# Reading a minibinder interface on ribosomal protein L18e

The surface this binder covers is a stretch of exposed strand flanked by helices, with a loop at one end. Hydrophobic side chains and accessible backbone lie in the middle, and charges of both signs ring the edge. It belongs to 50S ribosomal protein L18e from a Candidatus Bathyarchaeota archaeon, and the 93-residue minibinder meets it with its third and fourth helices.

Target sequence: MSRSPELRSRAARKVLLAVEESAKHSRFWKSVEEILSKSRSRRAEVNIGKIARLTKPGDKIVVPGKVLGGGSIKHAVTVAALSFSSTALNKLRAAGCNVMQIDEFAKVEPKGSGVKIIV

Starting binder: DLAEEIMSLIKKMEELKDKKGAEGEFRKLFYRVLRLLREIERSGDESIDTLRRFYYRFRSLYDEYAYKGKKREARYLEVLIEVAIIIIVKRQQ

Here is the predicted structure of the unmutated complex.
């Protein structure tokens, strides 16, 4: 059973607030903020196959939206997103990836140096 | 030094991922790492880049243990992740 709309709305607001704070001092986070401020229906939906094609082992990426389970990945990356399908989460973890939400990642990497945006 | 000791303990935690009945051994390692993190927090000795390295190693272990269904160990790792984040955030203030 999915969470109530209020909880998902609150969670998304928490992520946007964290990104807005980092965006004050980071061009990377400003770019993420601009993408996330679009309508929720227009946020990124990115399959792990695309992540695999655009990354090398050890890369850190932000997906400003949802990560979906299509395709495969055989190398370890750090992936921060708004959400992950259960299939995506399983495949990413099986490949040795680090998986977290954007708000946690913004606390650890407030400048976003070397981080890629994948949409 | 403290960073070397933490990295050694993390390696020991990684070695336990496929060992049955290792919860007690893991718990002992958890408390040793937590003590060293608290020491780093008080002293300010390690760089923020080193603290980020600890965070990523804890996150990697957490994802691995969660994937294997080892929930008790994953909960200990959640604590280490949270402590690492708190220290990193304080260093940025």
């Amino acid at each position: 059973m999915s969470r109530s709309p209020e909880l998902r709305s609150r969670a998304a607001r928490k992520v946007l607030l964290a990104v807005e704070e980092s965006a004050k001092h980071s061009r990377f986070w400003k770019s993420v903020e601009e993408i996330l401020s679009k309508s929720r229906s227009r946020r990124a939906e990115v399959n792990i196959g695309k992540i695999a094609r655009l990354t090398k082992p050890g890369d850190k990426i932000v997906v400003p939206g949802k990560v979906l389970g299509g395709g495969s990945i055989k190398h370890a990356v750090t992936v921060a997103a708004l959400s992950f399908s259960s299939t995506a989460l399983n495949k990413l973890r099986a490949a040795g990836c680090n998986v977290m939400q954007i708000d946690e990642f913004a606390k650890v990497e407030p400048k976003g140096s070397g981080v890629k945006i994948i949409v | 030094d403290l960073a070397e000791e933490i990295m050694s303990l993390i390696k020991k935690m990684e070695e336990l991922k496929d060992k049955k009945g290792a919860e007690g051994e893991f718990r002992k390692l958890f408390y040793r790492v937590l003590r060293l993190l608290r020491e780093i927090e008080r002293s300010g000795d390690e760089s923020i880049d080193t603290l980020r390295r600890f965070y990523y190693r804890f996150r990697s272990l957490y994802d691995e243990y969660a994937y294997k269904g080892k929930k008790r160990e994953a909960r200990y790792l959640e604590v280490l992740i949270e402590v690492a984040i708190i220290i990193i955030v304080k260093r940025q203030q």

All structures here, and all calls on whether binding rises, falls or holds, are computed rather than measured. Each mutant is made from, and compared with, the best design so far, which I call the template.

## The loop end of the site and its neighbours

The first mutant has leucine in place of Arg52, on helix 3, and lysine in place of Ile88, on helix 4. It is predicted to lose affinity. Arg52 forms a salt bridge with target Glu109 and hydrogen-bonds to the backbone of target Val108, whereas leucine can do neither and hardly reaches them. Lys88 picks up a bond to that backbone and binder Ile85 settles against Val108, but binder Tyr56 stops packing there, and binder Gln92 lets go of target Lys107 and Pro110. The new contacts apparently do not repay the losses.

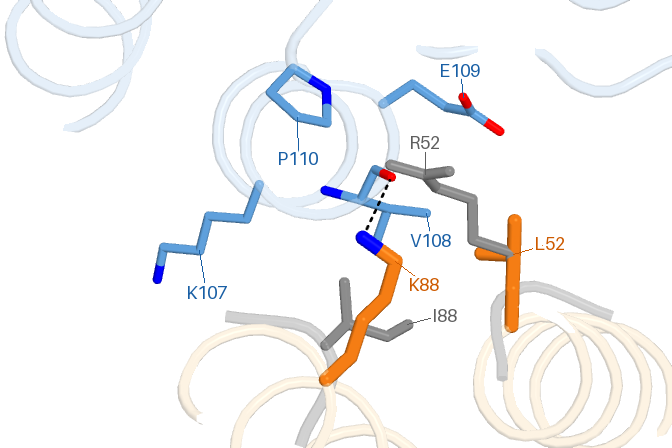
Leucine in place of Arg52 and lysine in place of Ile88, with old side chains gray, new ones orange, and target Lys107, Val108, Glu109 and Pro110 blue. Throughout, dashed lines are the polar contacts of just the one model drawn; the text counts only contacts that most of the models share.

Next comes glutamine in place of Ile85 with alanine in place of Ile88, both on helix 4. In the model this looks like a far worse binder than the template. Ile85 rests against target Glu104 and Lys107, while Ile88 only grazes the target. The mutant cannot be placed reliably, so I can only infer that losing hydrophobic bulk hurts the interface or the binder's own packing.

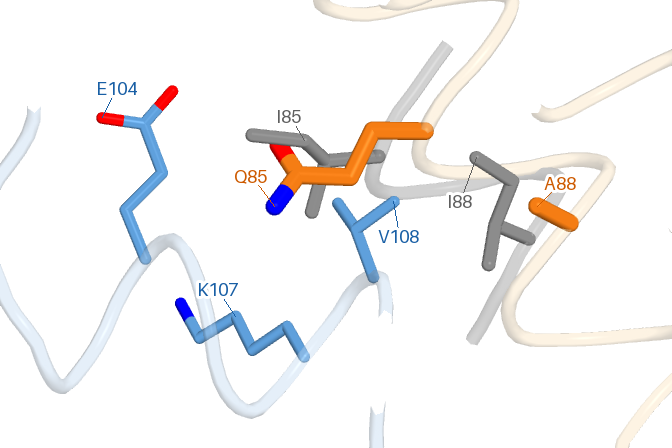
Glutamine in place of Ile85 and alanine in place of Ile88, beside target Glu104, Lys107 and Val108.

## Along the face of helix 3

This mutant carries aspartate in place of Tyr56 and leucine in place of Ser60. It is one to drop, with far weaker predicted binding. Tyr56 lies against target Lys60 and Val108 and hydrogen-bonds to target Glu109, while binder Ser60 just brushes target Asn98. No dependable complex emerges, but aspartate would remove the ring and bring a negative charge near Glu109, either of which could be costly.

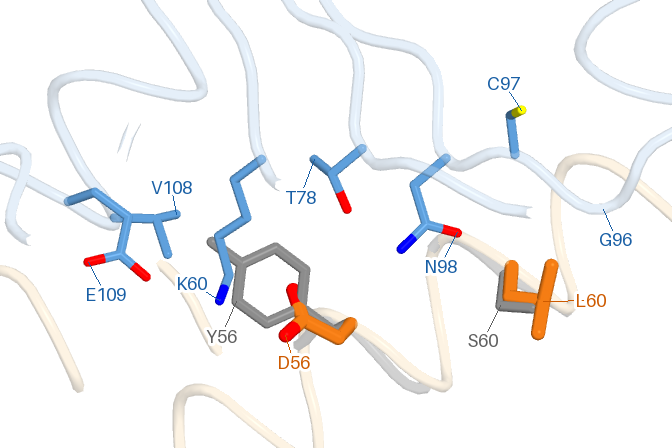
Aspartate in place of Tyr56 and leucine in place of Ser60, overlaid on the template's pose near target Lys60, Asn98, Val108 and Glu109.

Now take glutamate in place of Arg52 and tyrosine in place of Arg59. Computed binding after these edits is much weaker. Arg59 stretches across target Asn98 and Met100 and pairs with target Glu104, much as Arg52 pairs with Glu109. The mutant's pose is uncertain, but reversing one positive charge and removing another probably suits these acidic partners poorly.

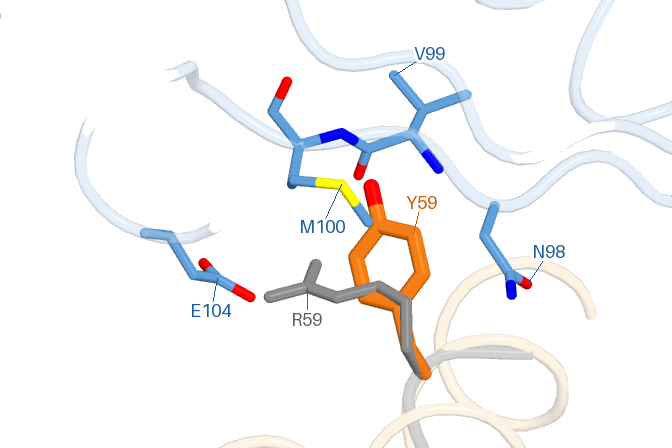
Tyrosine in place of Arg59, overlaid on the template's pose beside target Asn98, Val99, Met100 and Glu104.

Another mutant has lysine in place of Arg52 and glutamine in place of Glu64. It is predicted to gain affinity and becomes the template. Lysine keeps the salt bridge to target Glu109 and the bond to the backbone of target Val108, and it also packs against both residues. Binder position 64 has no lasting target contact before or after. The snugger lysine is the visible explanation, though removing a negative charge at 64 may contribute.

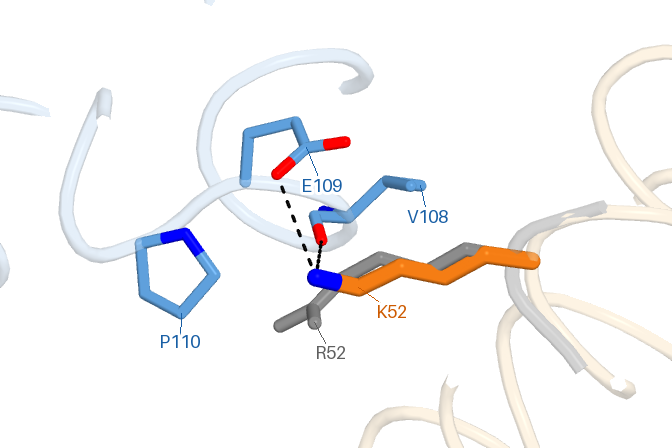
Lysine in place of Arg52, next to target Val108, Glu109 and Pro110.

## The flanks of the interface

On helix 4, the next edits are arginine in place of Ile85 and phenylalanine in place of Val89. The modelled mutant looks like a much poorer binder than the template. Where Ile85 offered packing, arginine puts a positive charge close to target Lys107, and Phe89 finds no steady partner. Binder Tyr56 and Gln92 gain contacts, but Tyr55, Arg59 and Asp63 lose some of their hold on target Glu104, Asn98 and Val99, respectively. Charge repulsion may be unsettling the wider interface.

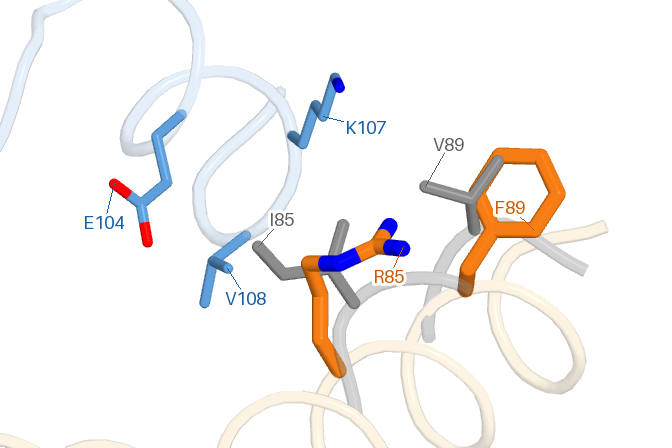
Arginine in place of Ile85 and phenylalanine in place of Val89, facing target Glu104, Lys107 and Val108.

On helix 3, consider tryptophan in place of Tyr56 with arginine in place of Tyr67. This one is discarded, as it is expected to bind far worse. Tyr67 covers target Arg93 and Ala94, so arginine there would face a like charge. Tryptophan stays aromatic, but it is bulkier and lacks the hydroxyl that Tyr56 can offer target Glu109. With no trustworthy pose, either explanation remains a guess.

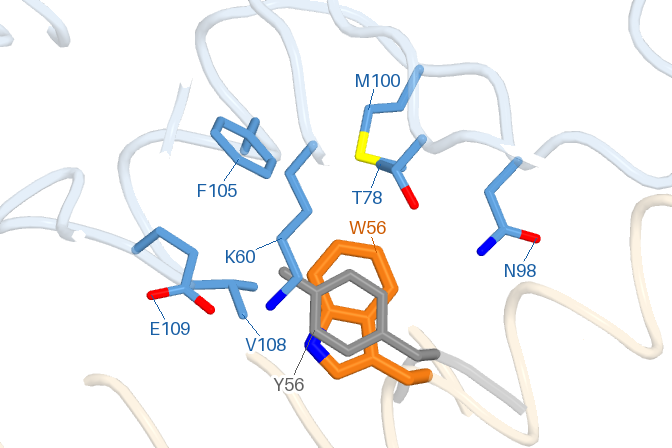
Tryptophan in place of Tyr56, among target Lys60, Thr78, Asn98, Met100, Phe105, Val108 and Glu109.

Then comes asparagine in place of Ser60 with isoleucine in place of Val89. Predicted binding after this pair is weaker. Binder Asn60 keeps the serine's main-chain bond to target Asn98 and adds bonds to that residue and the backbone of target Gly96. Ile89 now packs against target Lys107, and binder Ile88 against target Val108. Binder Arg59 does lose a bond that it makes in this template to the backbone of target Val99, but overall the contacts do not explain the result.

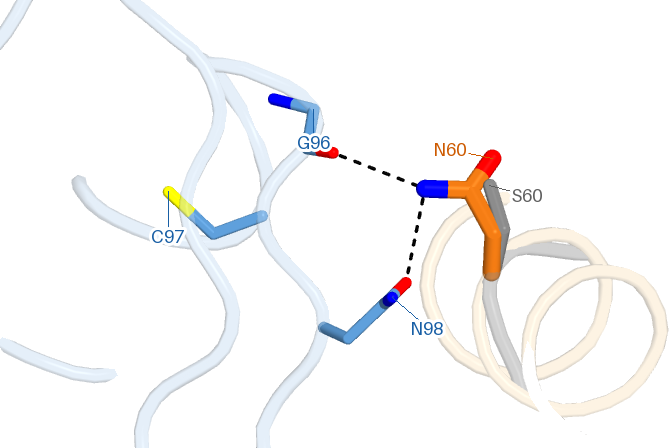
Asparagine in place of Ser60, alongside target Gly96, Cys97 and Asn98.

The next mutant has serine in place of Ala66, on helix 3, and glutamate in place of Gln92, at the end of helix 4. It loses affinity in the prediction. Position 66 only skims target Arg93 either way. Glu92 still leans on target Pro110 but loses the glutamine's hydrogen bond to the backbone of target Lys107. That is the likelier cause, since an amide can donate to a backbone carbonyl and a carboxylate cannot.

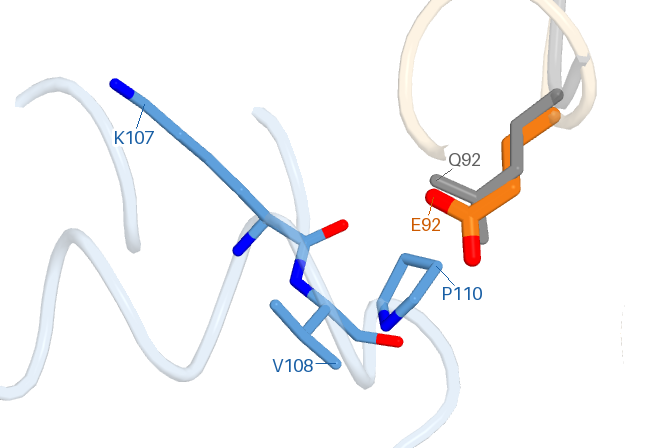
Glutamate in place of Gln92, by target Lys107, Val108 and Pro110.

Now try leucine in place of Arg59 and methionine in place of Ile85. Computationally, this looks far inferior to the template as a binder. Leucine cannot reproduce the arginine's salt bridge to target Glu104 or its bond to the backbone of target Val99. Methionine trades a branched side chain for a more flexible one beside target Lys107. I suspect the lost arginine, but there is no convincing pose to check.

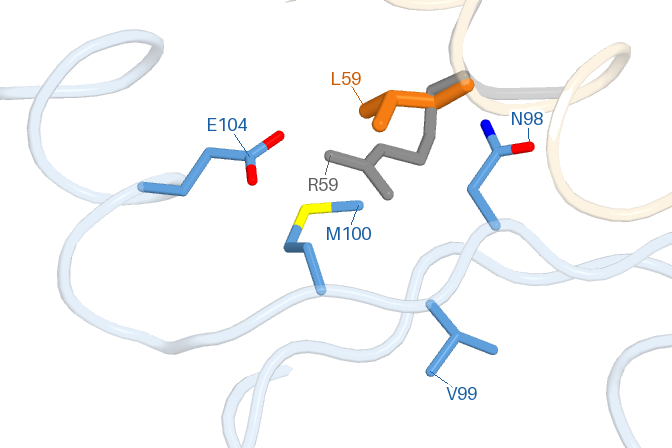
Leucine in place of Arg59, superimposed on the template's pose with target Asn98, Val99, Met100 and Glu104.

This mutant combines leucine in place of Lys52 with methionine in place of Gln92. It is a drop, predicted to bind the target much worse. In the template, Lys52 bonds to the backbone of target Val108 and pairs with target Glu109, while Gln92 bonds to the backbone of target Lys107. Neither replacement side chain can donate a hydrogen bond, which may be why no clear binding mode appears.

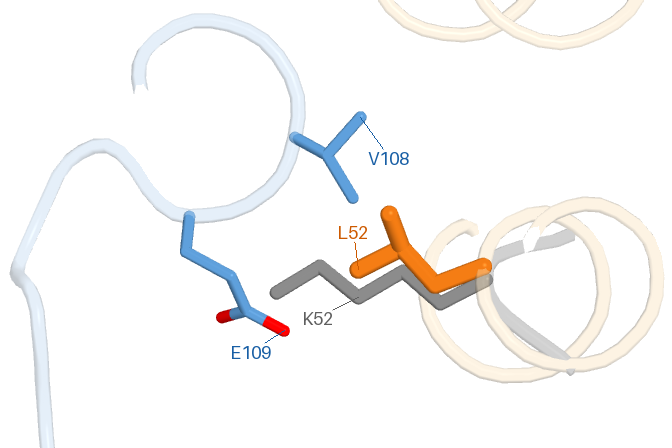
Leucine in place of Lys52, superimposed on the template's pose near target Val108 and Glu109.

## The central strand and the helices beside it

In the middle of helix 3, take tyrosine in place of Arg59 and glutamine in place of Asp63. Modelled binding afterwards is far weaker. Tyr59 preserves the contacts with target Asn98, Val99 and Met100, but not the salt bridge to target Glu104. Gln63 hydrogen-bonds along target Cys97 to Val99 but gives up the aspartate's pairing with target Arg93. Binder Tyr55 and Tyr67 also lose packing against Glu104 and Arg93, suggesting that holding the strand alone is not enough.

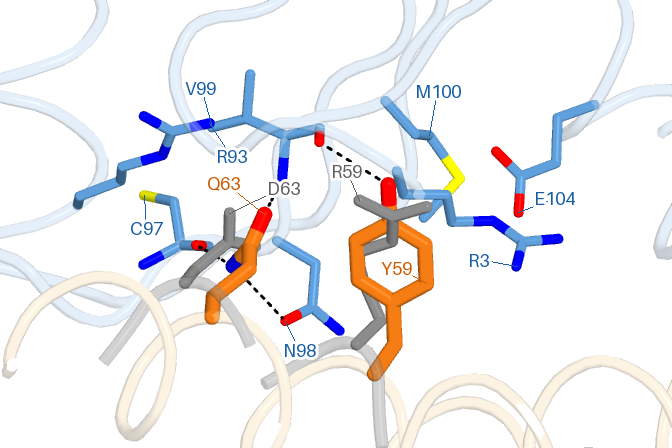
Tyrosine in place of Arg59 and glutamine in place of Asp63, with target Arg93, Cys97 to Met100, and Glu104.

Next is isoleucine in place of Arg59 with arginine in place of Tyr62. This mutant is predicted to lose a great deal of affinity. Ile59 packs against target Glu104, and position 62, previously almost out of contact, takes over the salt bridge. However, the binder shifts, and position 59 leaves the strand. Binder Tyr55 loses its bond to Glu104, and binder Tyr56 loses its contacts with target Lys60 and Glu109. Where the charge comes from seems to matter.

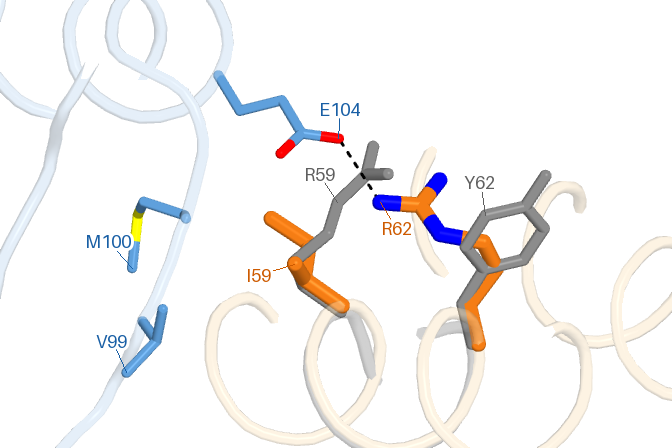
Isoleucine in place of Arg59 and arginine in place of Tyr62, with the template laid onto the mutant's pose by target Val99, Met100 and Glu104.

Another pairing is asparagine in place of Arg59 and glutamate in place of Asp63. In the model it looks like a much worse binder than the template. Asparagine is neutral and probably too short to span target Asn98, Met100 and Glu104. Glutamate keeps the charge facing target Arg93 but lengthens the reach. The pose is unresolved, and the edits cannot be judged separately.

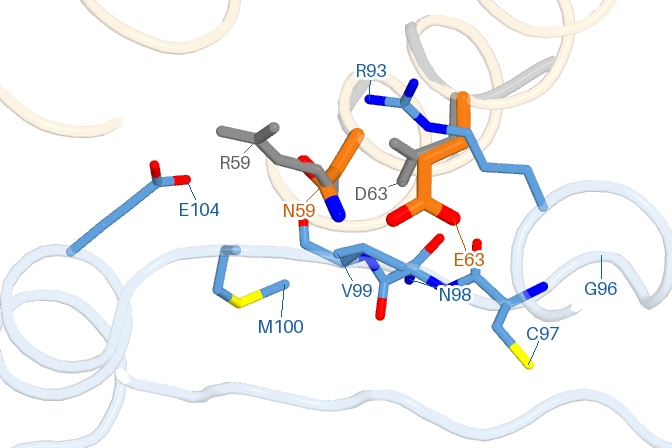
Asparagine in place of Arg59 and glutamate in place of Asp63, overlaid on the template's pose near target Arg93, Gly96 to Met100, and Glu104.

Then comes asparagine in place of Asp63 with glutamine in place of Glu82, on helix 4. This is a keeper, predicted to bind better, and it becomes the template. Asn63 trades the salt bridge with target Arg93 for a hydrogen bond and keeps the bond to the backbone of target Val99. It adds packing on Val99 and a bond to target Asn98, plausibly because an amide both donates and accepts. Gln82 only just reaches target Glu104, but removing an acid there may ease repulsion, so the credit cannot be assigned. Binder Tyr56 gains contacts with target Asn98 and Phe105, although binder Arg59 loses its Val99 bond and binder Glu78 now sits near the like-charged Glu104.

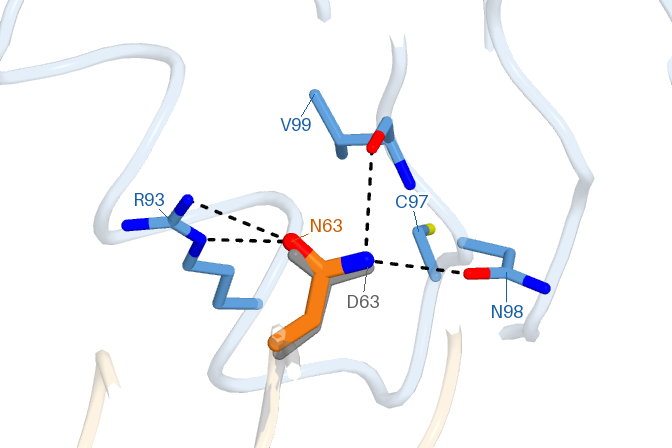
Asparagine in place of Asp63, against target Arg93, Cys97, Asn98 and Val99.

Now consider arginine in place of Tyr55, on helix 3, and methionine in place of Gln92. Binding after these edits is expected to be much weaker. Tyr55 lies over target Met100, Glu104 and Val108 and hydrogen-bonds to Glu104. Arginine could in principle pair with that acid, but may not replace the ring's packing, and methionine forfeits the bond to the backbone of target Lys107. No reliable complex is available to confirm either idea.

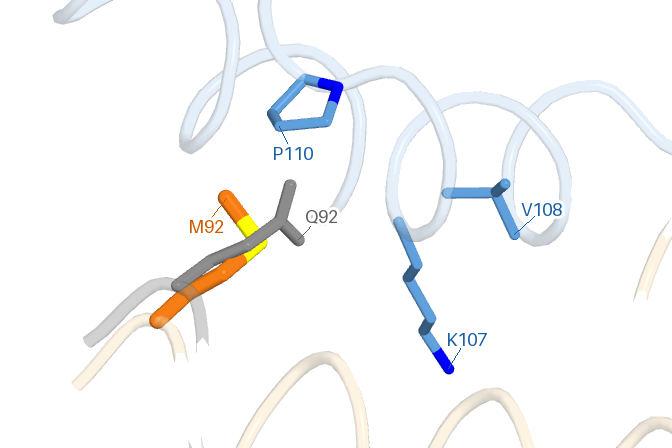
Methionine in place of Gln92, laid onto the template's pose beside target Lys107, Val108 and Pro110.

## The interface as a whole

The best design carries lysine in place of Arg52, asparagine in place of Asp63, and glutamine in place of both Glu64 and Glu82. It is predicted to bind far better than the starting binder, and its interface is modelled with confidence.

Final binder: DLAEEIMSLIKKMEELKDKKGAEGEFRKLFYRVLRLLREIERSGDESIDTLKRFYYRFRSLYNQYAYKGKKREARYLEVLIQVAIIIIVKRQQ

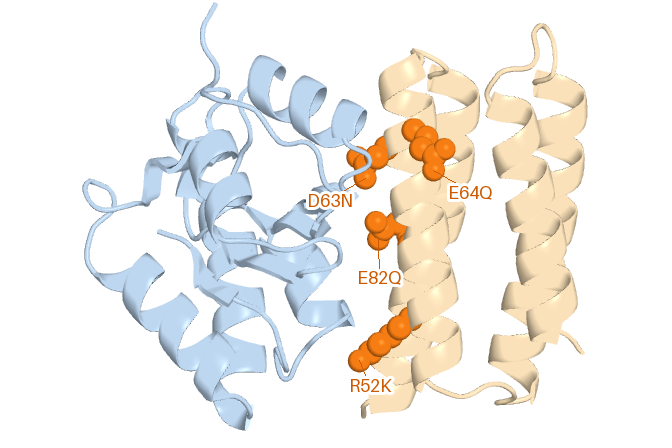
The whole final complex, with the target pale blue, the binder pale orange, and the side chains that differ from the start as orange spheres.

Because the edits come in pairs, the preference at any single position is an inference. On helix 3, the predictions favor a positive charge at 52 for target Glu109 and the neighbouring backbone, with lysine in the best design. They favor arginine at 59, which both lies along the strand and reaches target Glu104, and every mutant lacking it is predicted to bind far worse. Tyrosines at 55 and 56 cover the hydrophobic patch around target Met100 and Val108 while bonding to nearby acids, and tyrosine at 67 covers target Arg93 and Ala94. Short polar side chains suit the strand, with serine at 60 and asparagine at 63.

On helix 4, the predictions favor isoleucine at 85 and a hydrogen-bond donor such as glutamine at 92. Neutral amides at the peripheral positions 64 and 82 are at least compatible with better predicted binding. The models argue against introducing like charges opposite target Arg93, Lys107 or Glu109, against swapping backbone-bonding side chains for hydrophobic ones, and against assuming that extra contacts alone make a better binder.